# Binding the loops and strands of a Fusarium protein

A tyrosine in a loop near the start of the chain is the landmark of this site on the hypersensitive response-inducing protein from Fusarium. Most other residues of the site are small, including glycines, serines, prolines and valines. The binder is a helical miniprotein of 65 residues.

Target sequence: MKFFTTALLSAAAVSGYAVYEVKDFTASCVPHSTFCNYEFKVIQSGSMETWKTPVHCSAHVQSANYLLPDVKDAKCEDSSRTFSVKRSKKGLTFSVSQPVSPISNTVGKHFIPNKQLWQSKEPNAEIQAYKGPKDFKLNSTD

Starting binder: DEEERKMIVRFLEMQFEQLDEMKKKLEKMQKKSGGETRKKIERLIQFIQEMQQFLFKIWKYYKNQ

Co-folded model of the target and the binder:
Amino acid sequence: MKFFTTALLSAAAVSGYAVYEVKDFTASCVPHSTFCNYEFKVIQSGSMETWKTPVHCSAHVQSANYLLPDVKDAKCEDSSRTFSVKRSKKGLTFSVSQPVSPISNTVGKHFIPNKQLWQSKEPNAEIQAYKGPKDFKLNSTD
Amino acid sequence: DEEERKMIVRFLEMQFEQLDEMKKKLEKMQKKSGGETRKKIERLIQFIQEMQQFLFKIWKYYKNQ
């Protein structure tokens, strides 16, 4: 009788396999500024990469509306990896891509729902910030 | 020499095509799999990804000679 509570977790929808693992993900707009910052560490799942030498990724991006802005193919440090953020009505789709041959990329994605985004109501500091888990996996695209 | 370099580049490009096709087939099989079989397929996909990246480093070296 030691499996009775864990069986419920196995019914989760499957969206492929983990391609990348992300740690220390932060995203916030700067108070009294039109700039927002994304920053995280990433490694490829199931590879020789370790958290001793992760790939560091960041972007300092201007926003016209004090919300976390779209990002297209921002380059990671000392790596061929890039990341993107795409806003929709339901939240942000965060992705990391790396070319793995002249003809293909390996892409991992994670959806950030609006409930994980916080927005300040302070006058002159109307900014958005990410308030969800800092560590998560990026799954393969279907 | 130049001819040997070109032959190596061409062989690597052929391997990329085959590895990409194999990866896509395994991804399709994984969607239909569960339990231990699904984990085995995931490990095979991870191995293919390691091979792709290793060969890509070699390809970049010879392509930029």
């Amino acid at each position: 009788m030691k499996f009775f509570t864990t069986a419920l977790l196995s019914a989760a929808a499957v969206s492929g396999y983990a391609v990348y693992e992300v740690k220390d993900f932060t995203a916030s707009c700067v108070p009294h500024s039109t700039f927002c910052n994304y920053e995280f560490k990433v490694i490829q799942s199931g590879s020789m990469e370790t958290w001793k030498t992760p790939v560091h990724c960041s972007a300092h991006v201007q926003s016209a509306n004090y919300l976390l802005p779209d990002v297209k193919d921002a380059k990671c440090e000392d790596s061929s990896r890039t990341f993107s953020v795409k806003r929709s009505k339901k939240g942000l789709t965060f992705s990391v891509s790396q070319p793995v041959s002249p003809i293909s990329n390996t892409v991992g994605k994670h959806f950030i729902p609006n409930k994980q985004l916080w927005q300040s109501k302070e006058p002159n500091a109307e900014i958005q910030a990410y308030k969800g888990p800092k560590d998560f996996k990026l799954n393969s695209t279907d | 020499d130049e001819e040997e370099r070109k032959m190596i580049v061409r062989f690597l490009e052929m391997q990329f095509e085959q590895l990409d096709e194999m990866k896509k087939k395994l991804e399709k099989m994984q969607k239909k799999s569960g339990g231990e079989t699904r984990k085995k397929i995931e490990r095979l996909i991870q191995f293919i990804q390691e091979m792709q990246q290793f060969l890509f480093k070699i390809w970049k070296y010879y392509k930029n000679q």

All structures and binding effects described here are computed, and only experiments could confirm them.

In the starting model, the binder's Glu27, Gln30, Glu42, Ile45 and Gln49 surround that tyrosine, the target's Tyr17. Further along the interface, the binder's Phe16, Gln52, Gln53, Phe56 and Trp59 cover the target's stretch from Pro99 to Pro102. Every swap is made in the binder, and each design is built on and compared with the best design so far.

## 1. Glu50→Asn

Glu50→Asn, in the second helix, is predicted to be harmless but brings no gain. The glutamate rests against the target's Ser47, whereas the shorter, neutral asparagine hydrogen-bonds to the backbone of neighbouring Gly46. The exchange appears to be an even one, and the starting design stays.

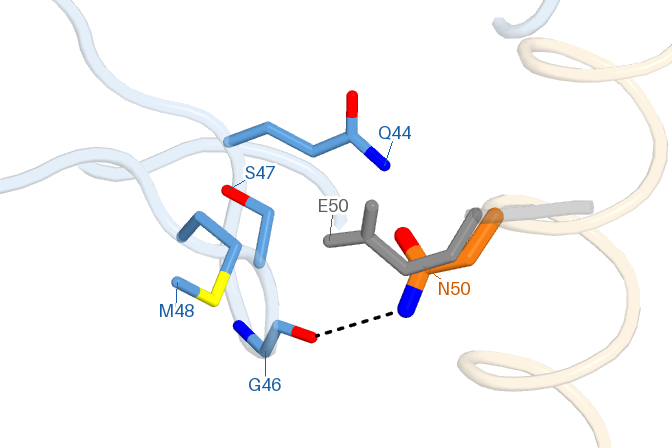
Glu50→Asn beside the target's Gln44, Gly46, Ser47 and Met48, with the old side chain gray, the new one orange and target residues blue. In every panel, a dashed line is a polar contact in that particular model; some don't hold up in repeat predictions, and the text doesn't count them.

## 2. Gln46→His

Gln46→His is predicted to be helpful. The glutamine, on the second helix, only grazes the target's Ser45 and Gly46. Histidine settles against both and hydrogen-bonds to the backbone of the target's Ala18, so a flat ring with polar nitrogens seems well matched to these small loop residues. The binder loses hydrogen bonds from Lys23 to the target's Thr106 and from Gln49 to the target's Tyr17, but comes out ahead. His46 is carried forward.

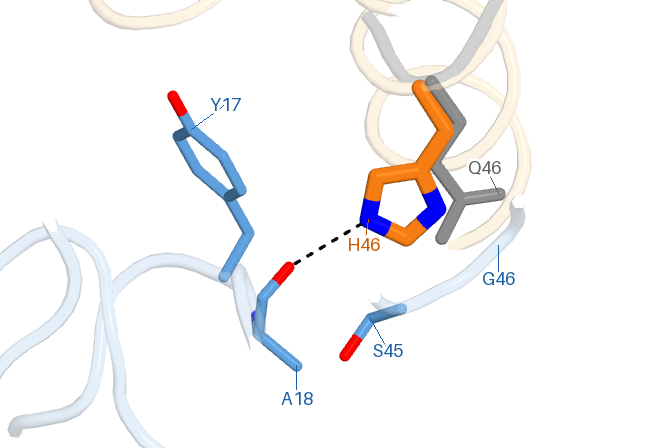
Gln46→His with the target's Tyr17, Ala18, Ser45 and Gly46.

## 3. Gln18→Glu

The prediction for Gln18→Glu is neutral. Neither side chain at this first-helix position keeps in contact with the target, which probably explains why the added negative charge goes unnoticed. The swap is not kept.

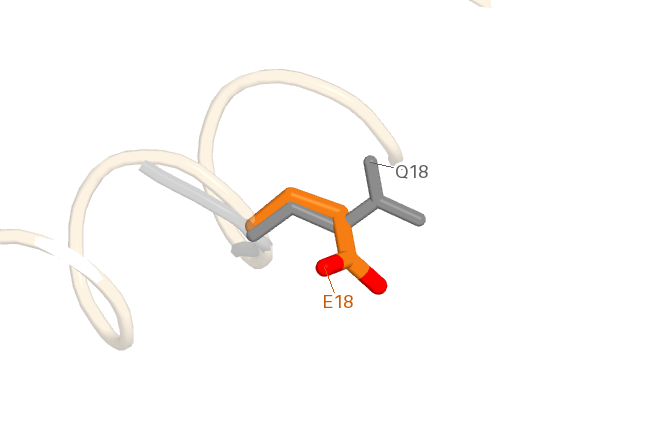
Gln18→Glu, with no target residue near enough to draw.

## 4. Trp59→Val

Trp59→Val is predicted to be very harmful. Late in the second helix, the tryptophan lies against the target's Pro102, and aromatic faces commonly pair well with proline rings. With valine, the binder can no longer be placed reliably on the target. The small branched side chain probably cannot cover the proline, and Trp59 stays.

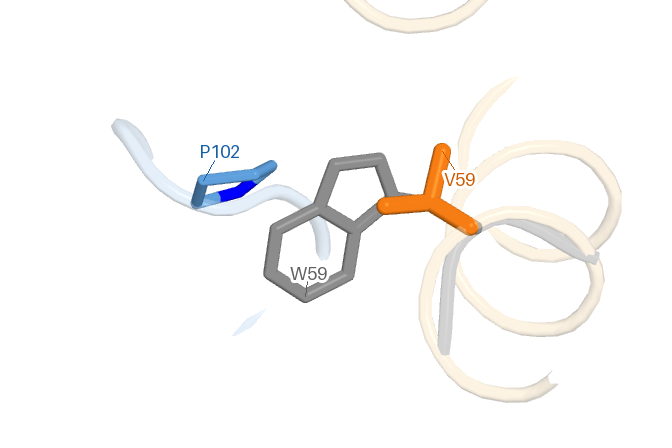
Trp59→Val laid onto the earlier design's pose, beside the target's Pro102.

## 5. Phe56→Gln

Phe56→Gln also comes out as very harmful in the prediction. From the second helix, the phenylalanine spans the target's Pro99, Val100, Ser101 and Pro102. The glutamine design has no dependable bound arrangement, suggesting that a flexible polar amide is a poor substitute for a broad ring on this largely nonpolar patch. Phe56 is retained.

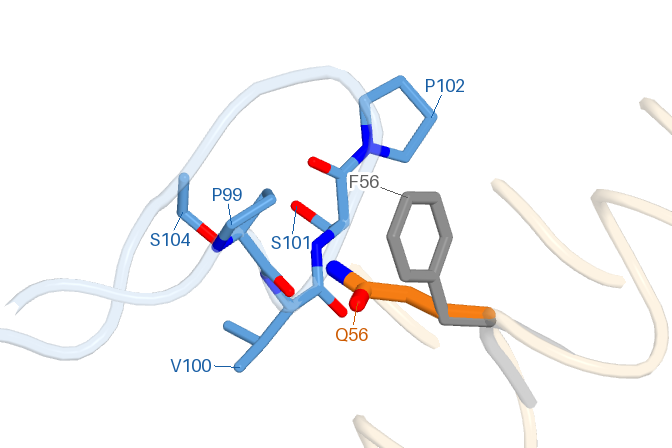
Phe56→Gln laid onto the earlier design's pose, with the target's Pro99 to Pro102 and Ser104.

## 6. Glu50→Asn

Made again, now with His46 present, Glu50→Asn is predicted to be helpful. The asparagine hydrogen-bonds to the backbone of the target's Gly46 and this time also preserves the glutamate's contact with Ser47. Elsewhere, the binder's Glu42 gains a hydrogen bond to the backbone of the target's Ala18.

His46, one helical turn away, is the only difference from design 1 and may seat the target's loop where asparagine can use it better. Asn50 joins the best design so far.

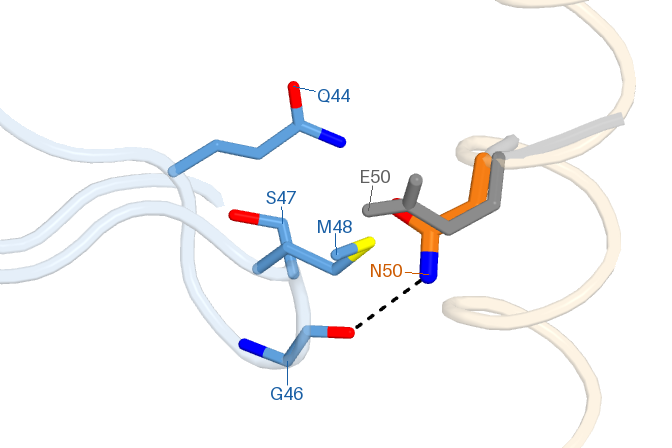
Glu50→Asn with the target's Gln44, Gly46, Ser47 and Met48.

## 7. Asn50→Gly

Removing the side chain with Asn50→Gly is expected to be harmful. The hydrogen bond to the target's Gly46 and the contact with Ser47 disappear, as does the bond from the binder's Glu42 to the target's Ala18. These losses may contribute, along with glycine's tendency to destabilize helices. Asn50 stays.

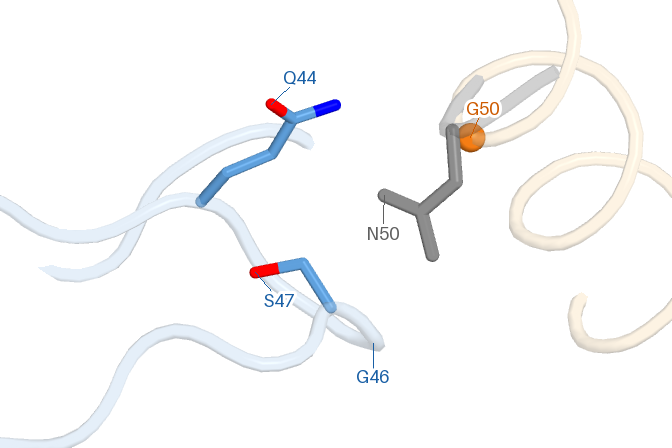
Asn50→Gly near the target's Gln44, Gly46 and Ser47.

## 8. Glu27→Phe + His46→Phe

Together, Glu27→Phe + His46→Phe are predicted to be very harmful. Glu27, on the first helix, touches and hydrogen-bonds to the target's Tyr17, while His46 bonds to the backbone of the target's Ala18. Phenylalanine's side chain can supply neither bond, and the model yields no trustworthy complex. The damage cannot be assigned to either swap alone, and both are dropped.

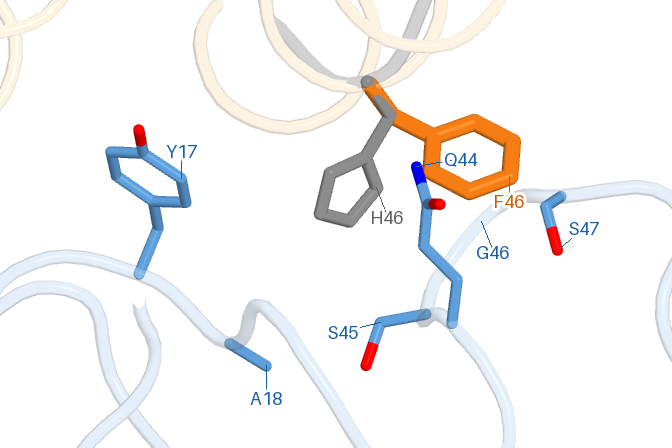
His46→Phe laid onto the earlier design's pose, with the target's Tyr17, Ala18 and Gln44 to Ser47.

## 9. Phe56→Ala

Phe56→Ala has a very harmful predicted effect. A methyl group replaces the ring that covers the target's Pro99 to Pro102, and the binder's placement becomes uncertain. Since both polar glutamine and small, helix-friendly alanine fail, the position seems to need a large nonpolar surface. The phenylalanine remains.

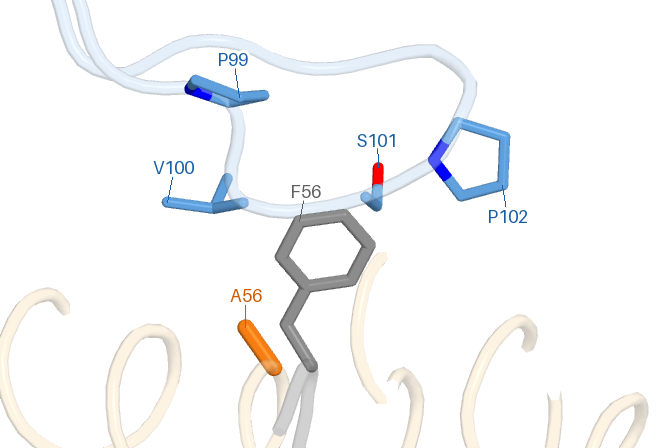
Phe56→Ala facing the target's Pro99, Val100, Ser101 and Pro102.

## 10. His46→Thr

His46→Thr is predicted to be very harmful. Threonine still meets the target's Gly46 but lacks histidine's contact with Ser45 and its hydrogen bond to Ala18. The binder's Glu42 also loses its bond to that alanine, and its Asn50 slips off the target's Ser47. A new contact between the binder's Lys31 and the target's Asp142 does not compensate. Threonine is polar but probably too short to bridge the loops, so His46 stays.

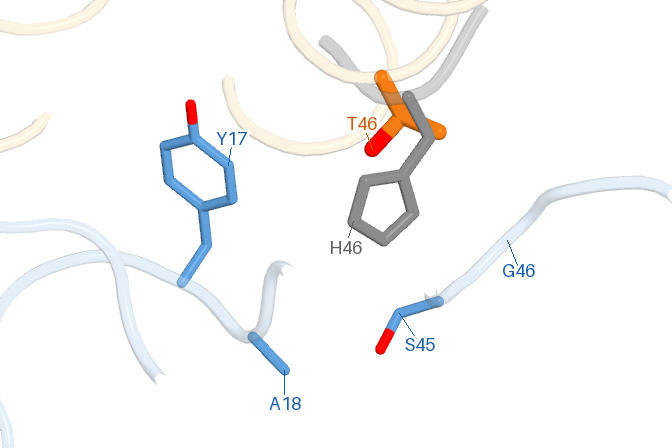
His46→Thr with the target's Tyr17, Ala18, Ser45 and Gly46.

## 11. Glu17→Gln

Glu17→Gln, in the binder's first helix, is computed to be harmless. Acid and amide alike only brush the target's Ile103, so the charge here seems to matter little. The best design so far is unchanged.

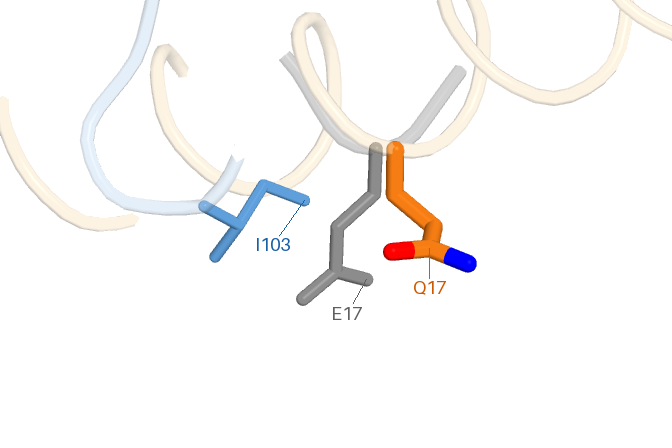
Glu17→Gln near the target's Ile103.

## 12. Gln30→His

Gln30→His makes little predicted difference. On the first helix, histidine keeps glutamine's contact with the target's Tyr17 and extends it to Gly16. However, the binder's Arg38 and Glu42 lose their hydrogen bonds to the target's backbone at Gly16 and Ala18, respectively. Gain and loss may cancel, and the swap is set aside.

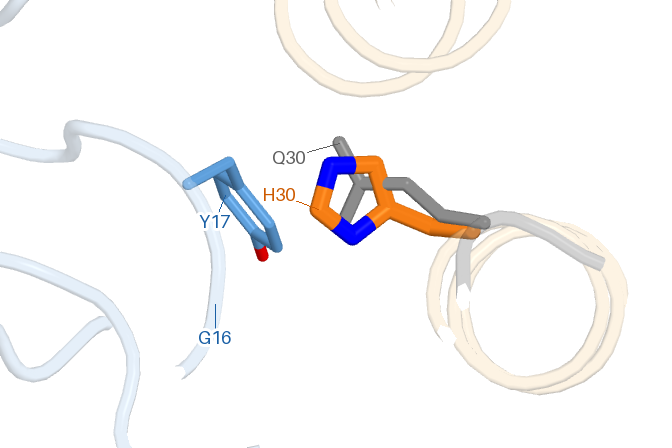
Gln30→His beside the target's Gly16 and Tyr17.

## 13. Trp59→Leu

The prediction for Trp59→Leu is very harmful. With the indole gone from the target's Pro102, no convincing bound position emerges. Leucine is larger than valine and also hydrophobic, so greasiness alone appears insufficient at this position. Trp59 is kept.

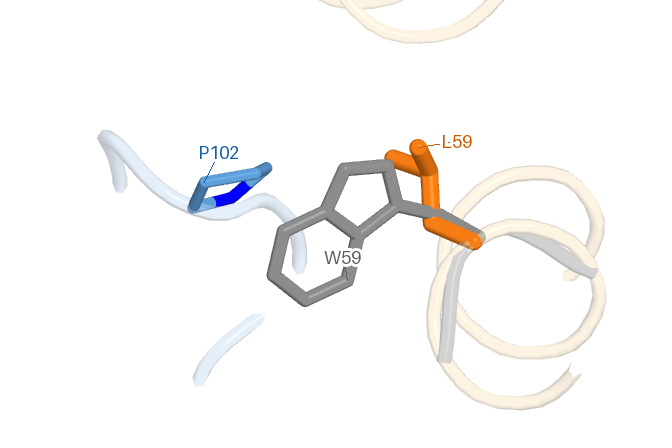
Trp59→Leu laid onto the earlier design's pose, next to the target's Pro102.

## 14. Glu42→His

Glu42→His is predicted to be very harmful. The glutamate reaches from the second helix to lie along the target's Tyr17 and hydrogen-bond to the backbone of Ala18. The histidine design gives no reliable complex to inspect. Design 12 loses the same bond without harm, so the ring's shape or the missing negative charge may be the greater problem. Glu42 stays.

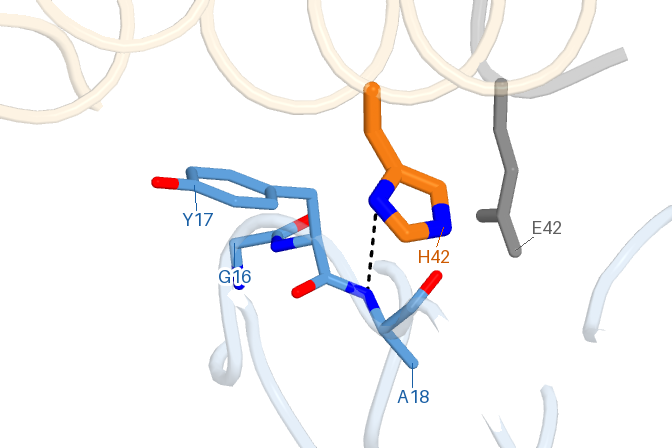
Glu42→His with the target's Gly16, Tyr17 and Ala18.

## 15. Trp59→Tyr

Trp59→Tyr is expected to be harmless. Tyrosine rests on the target's Pro102 just as tryptophan does. Set beside valine and leucine, this suggests that the proline calls for an aromatic face, which need not be an indole. With nothing gained, the best design so far keeps tryptophan.

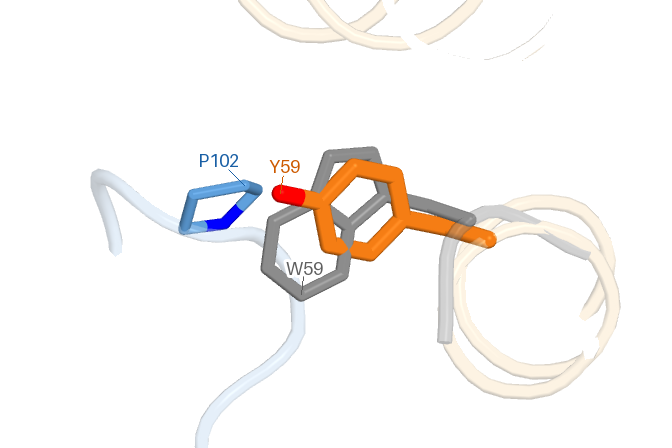
Trp59→Tyr against the target's Pro102.

## 16. Gln49→Ile + Gln52→Met

Gln49→Ile + Gln52→Met, both in the second helix, are predicted to be very helpful. Position 49 remains in only light contact with the target's Tyr17, Gln44 and Thr106, and now skims Val100 in place of Val19. Met52 leans on the target's Val100, as the glutamine does before it. The binder's Asn50 also gains a hydrogen bond to the target's Gln44.

These modest changes in contact do not fully explain so large a gain. Nonpolar side chains may be cheaper to bury near a valine than amides, which must shed water. Neither swap is tested alone, so the credit belongs to the pair, and both are carried forward.

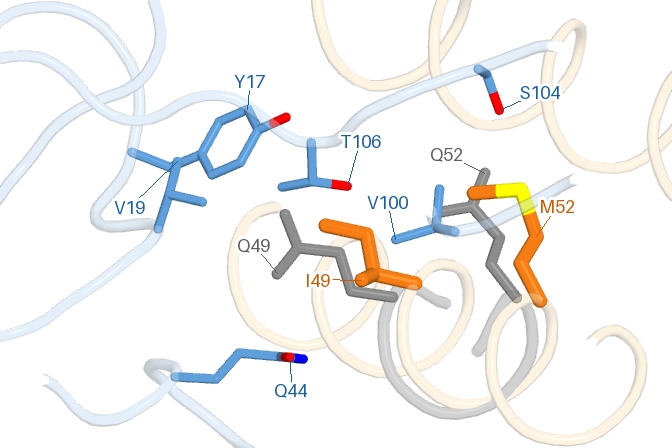
Gln49→Ile + Gln52→Met among the target's Tyr17, Val19, Gln44, Val100, Ser104 and Thr106.

## 17. Asn50→Tyr

Asn50→Tyr is predicted to be harmless. Asparagine hydrogen-bonds to the target's Gln44 and the Gly46 backbone and touches Ser47, whereas tyrosine makes no lasting contact. The contacts do not explain this tolerance. Ile49 and Met52 may have made the position less important, or glycine's earlier penalty may owe more to helix flexibility than to lost bonds. Asn50 is retained.

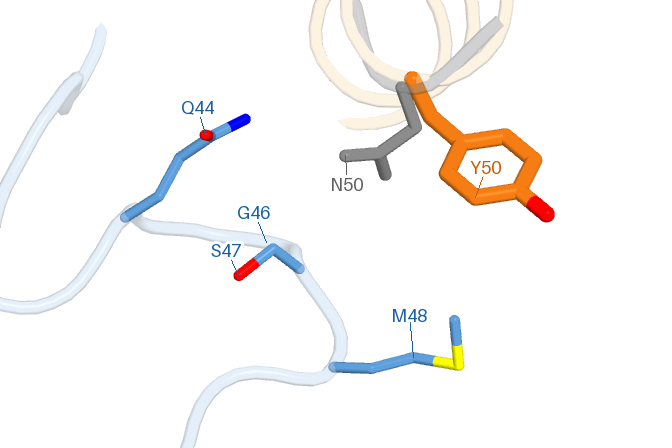
Asn50→Tyr near the target's Gln44, Gly46, Ser47 and Met48.

## 18. Lys23→Met + Glu27→Ile

The first-helix pair Lys23→Met + Glu27→Ile is neutral in the prediction. Methionine, like lysine, hardly reaches the target's Tyr17. Isoleucine stays against that ring without glutamate's hydrogen bond, and the binder's Gln30 loses contact with it. The bond thus appears dispensable in this setting, but the added nonpolar surface earns nothing overall. Neither swap is kept.

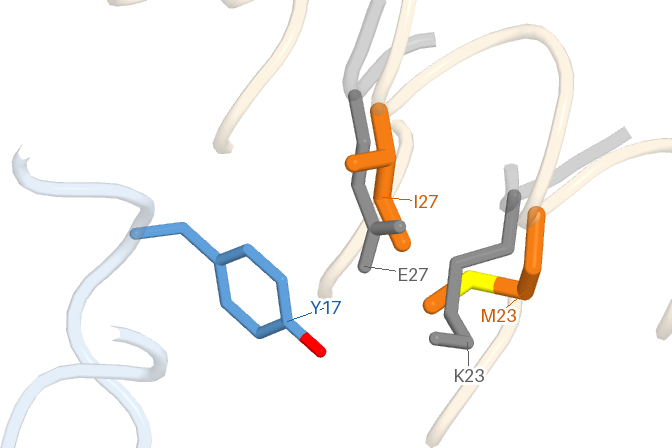
Lys23→Met + Glu27→Ile around the target's Tyr17.

## 19. Lys23→Tyr

Lys23→Tyr is predicted to be harmless, without being helpful. Where lysine only grazes the target's Tyr17, tyrosine hydrogen-bonds to it. The binder's Asp20 also gains a hydrogen bond to the target's Ser104, and its Met52 reaches the target's Ser101. The added contacts bring no clear advantage, for reasons the model does not reveal, and Lys23 stays.

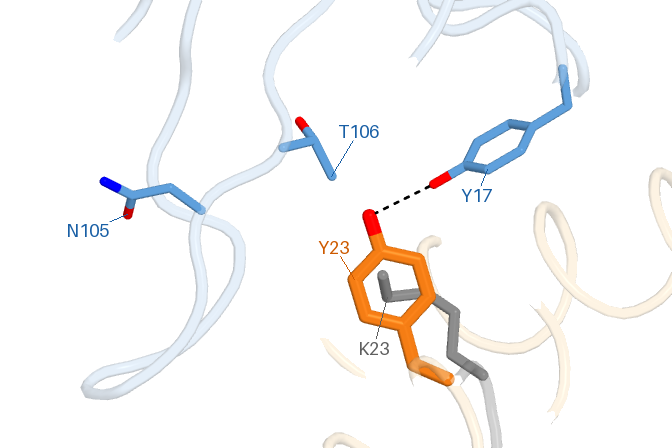
Lys23→Tyr with the target's Tyr17, Asn105 and Thr106.

## The resulting binder

Design 16 is the best overall, carrying Gln46→His + Gln49→Ile + Glu50→Asn + Gln52→Met. It is predicted to be far better than the starting binder, and its interface is modelled with confidence.

Final sequence: DEEERKMIVRFLEMQFEQLDEMKKKLEKMQKKSGGETRKKIERLIHFIINMMQFLFKIWKYYKNQ

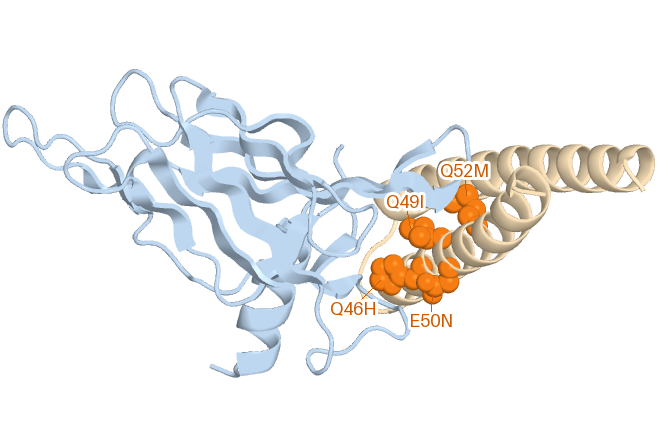
The whole final complex, with the target pale blue, the binder pale orange and the side chains that differ from the start as orange spheres.

## What this target wants from a binder

Over the target's Pro99 to Pro102, the predictions favor aromatic rings: phenylalanine at binder position 56, and tryptophan or tyrosine at 59. Nearby, they prefer the nonpolar pair Ile49 and Met52 to glutamines. The binder's Phe16 and Gln53 also contact this stretch, though no swap tests them.

At the target's loops around Tyr17 and Gly46, the predictions favor polar side chains that reach the backbone: glutamate at binder position 42 and histidine at 46. Asparagine at 50 helps once His46 is present, although tyrosine does about as well in the final setting. The binder's Arg38 and Ile45 meet the tyrosine's loop but remain untested. Binder positions 17, 18, 23 and 30 accept the swaps tried without improving, as does 27 when isoleucine accompanies Met23.

The predictions argue against valine or leucine at 59, glutamine or alanine at 56, histidine at 42, threonine at 46, glycine at 50, and phenylalanines at 27 and 46 together. An extra hydrogen bond does not by itself improve predicted binding. The favored binder presents a helix that is polar where it meets loop backbone and nonpolar or aromatic where it meets valine and proline.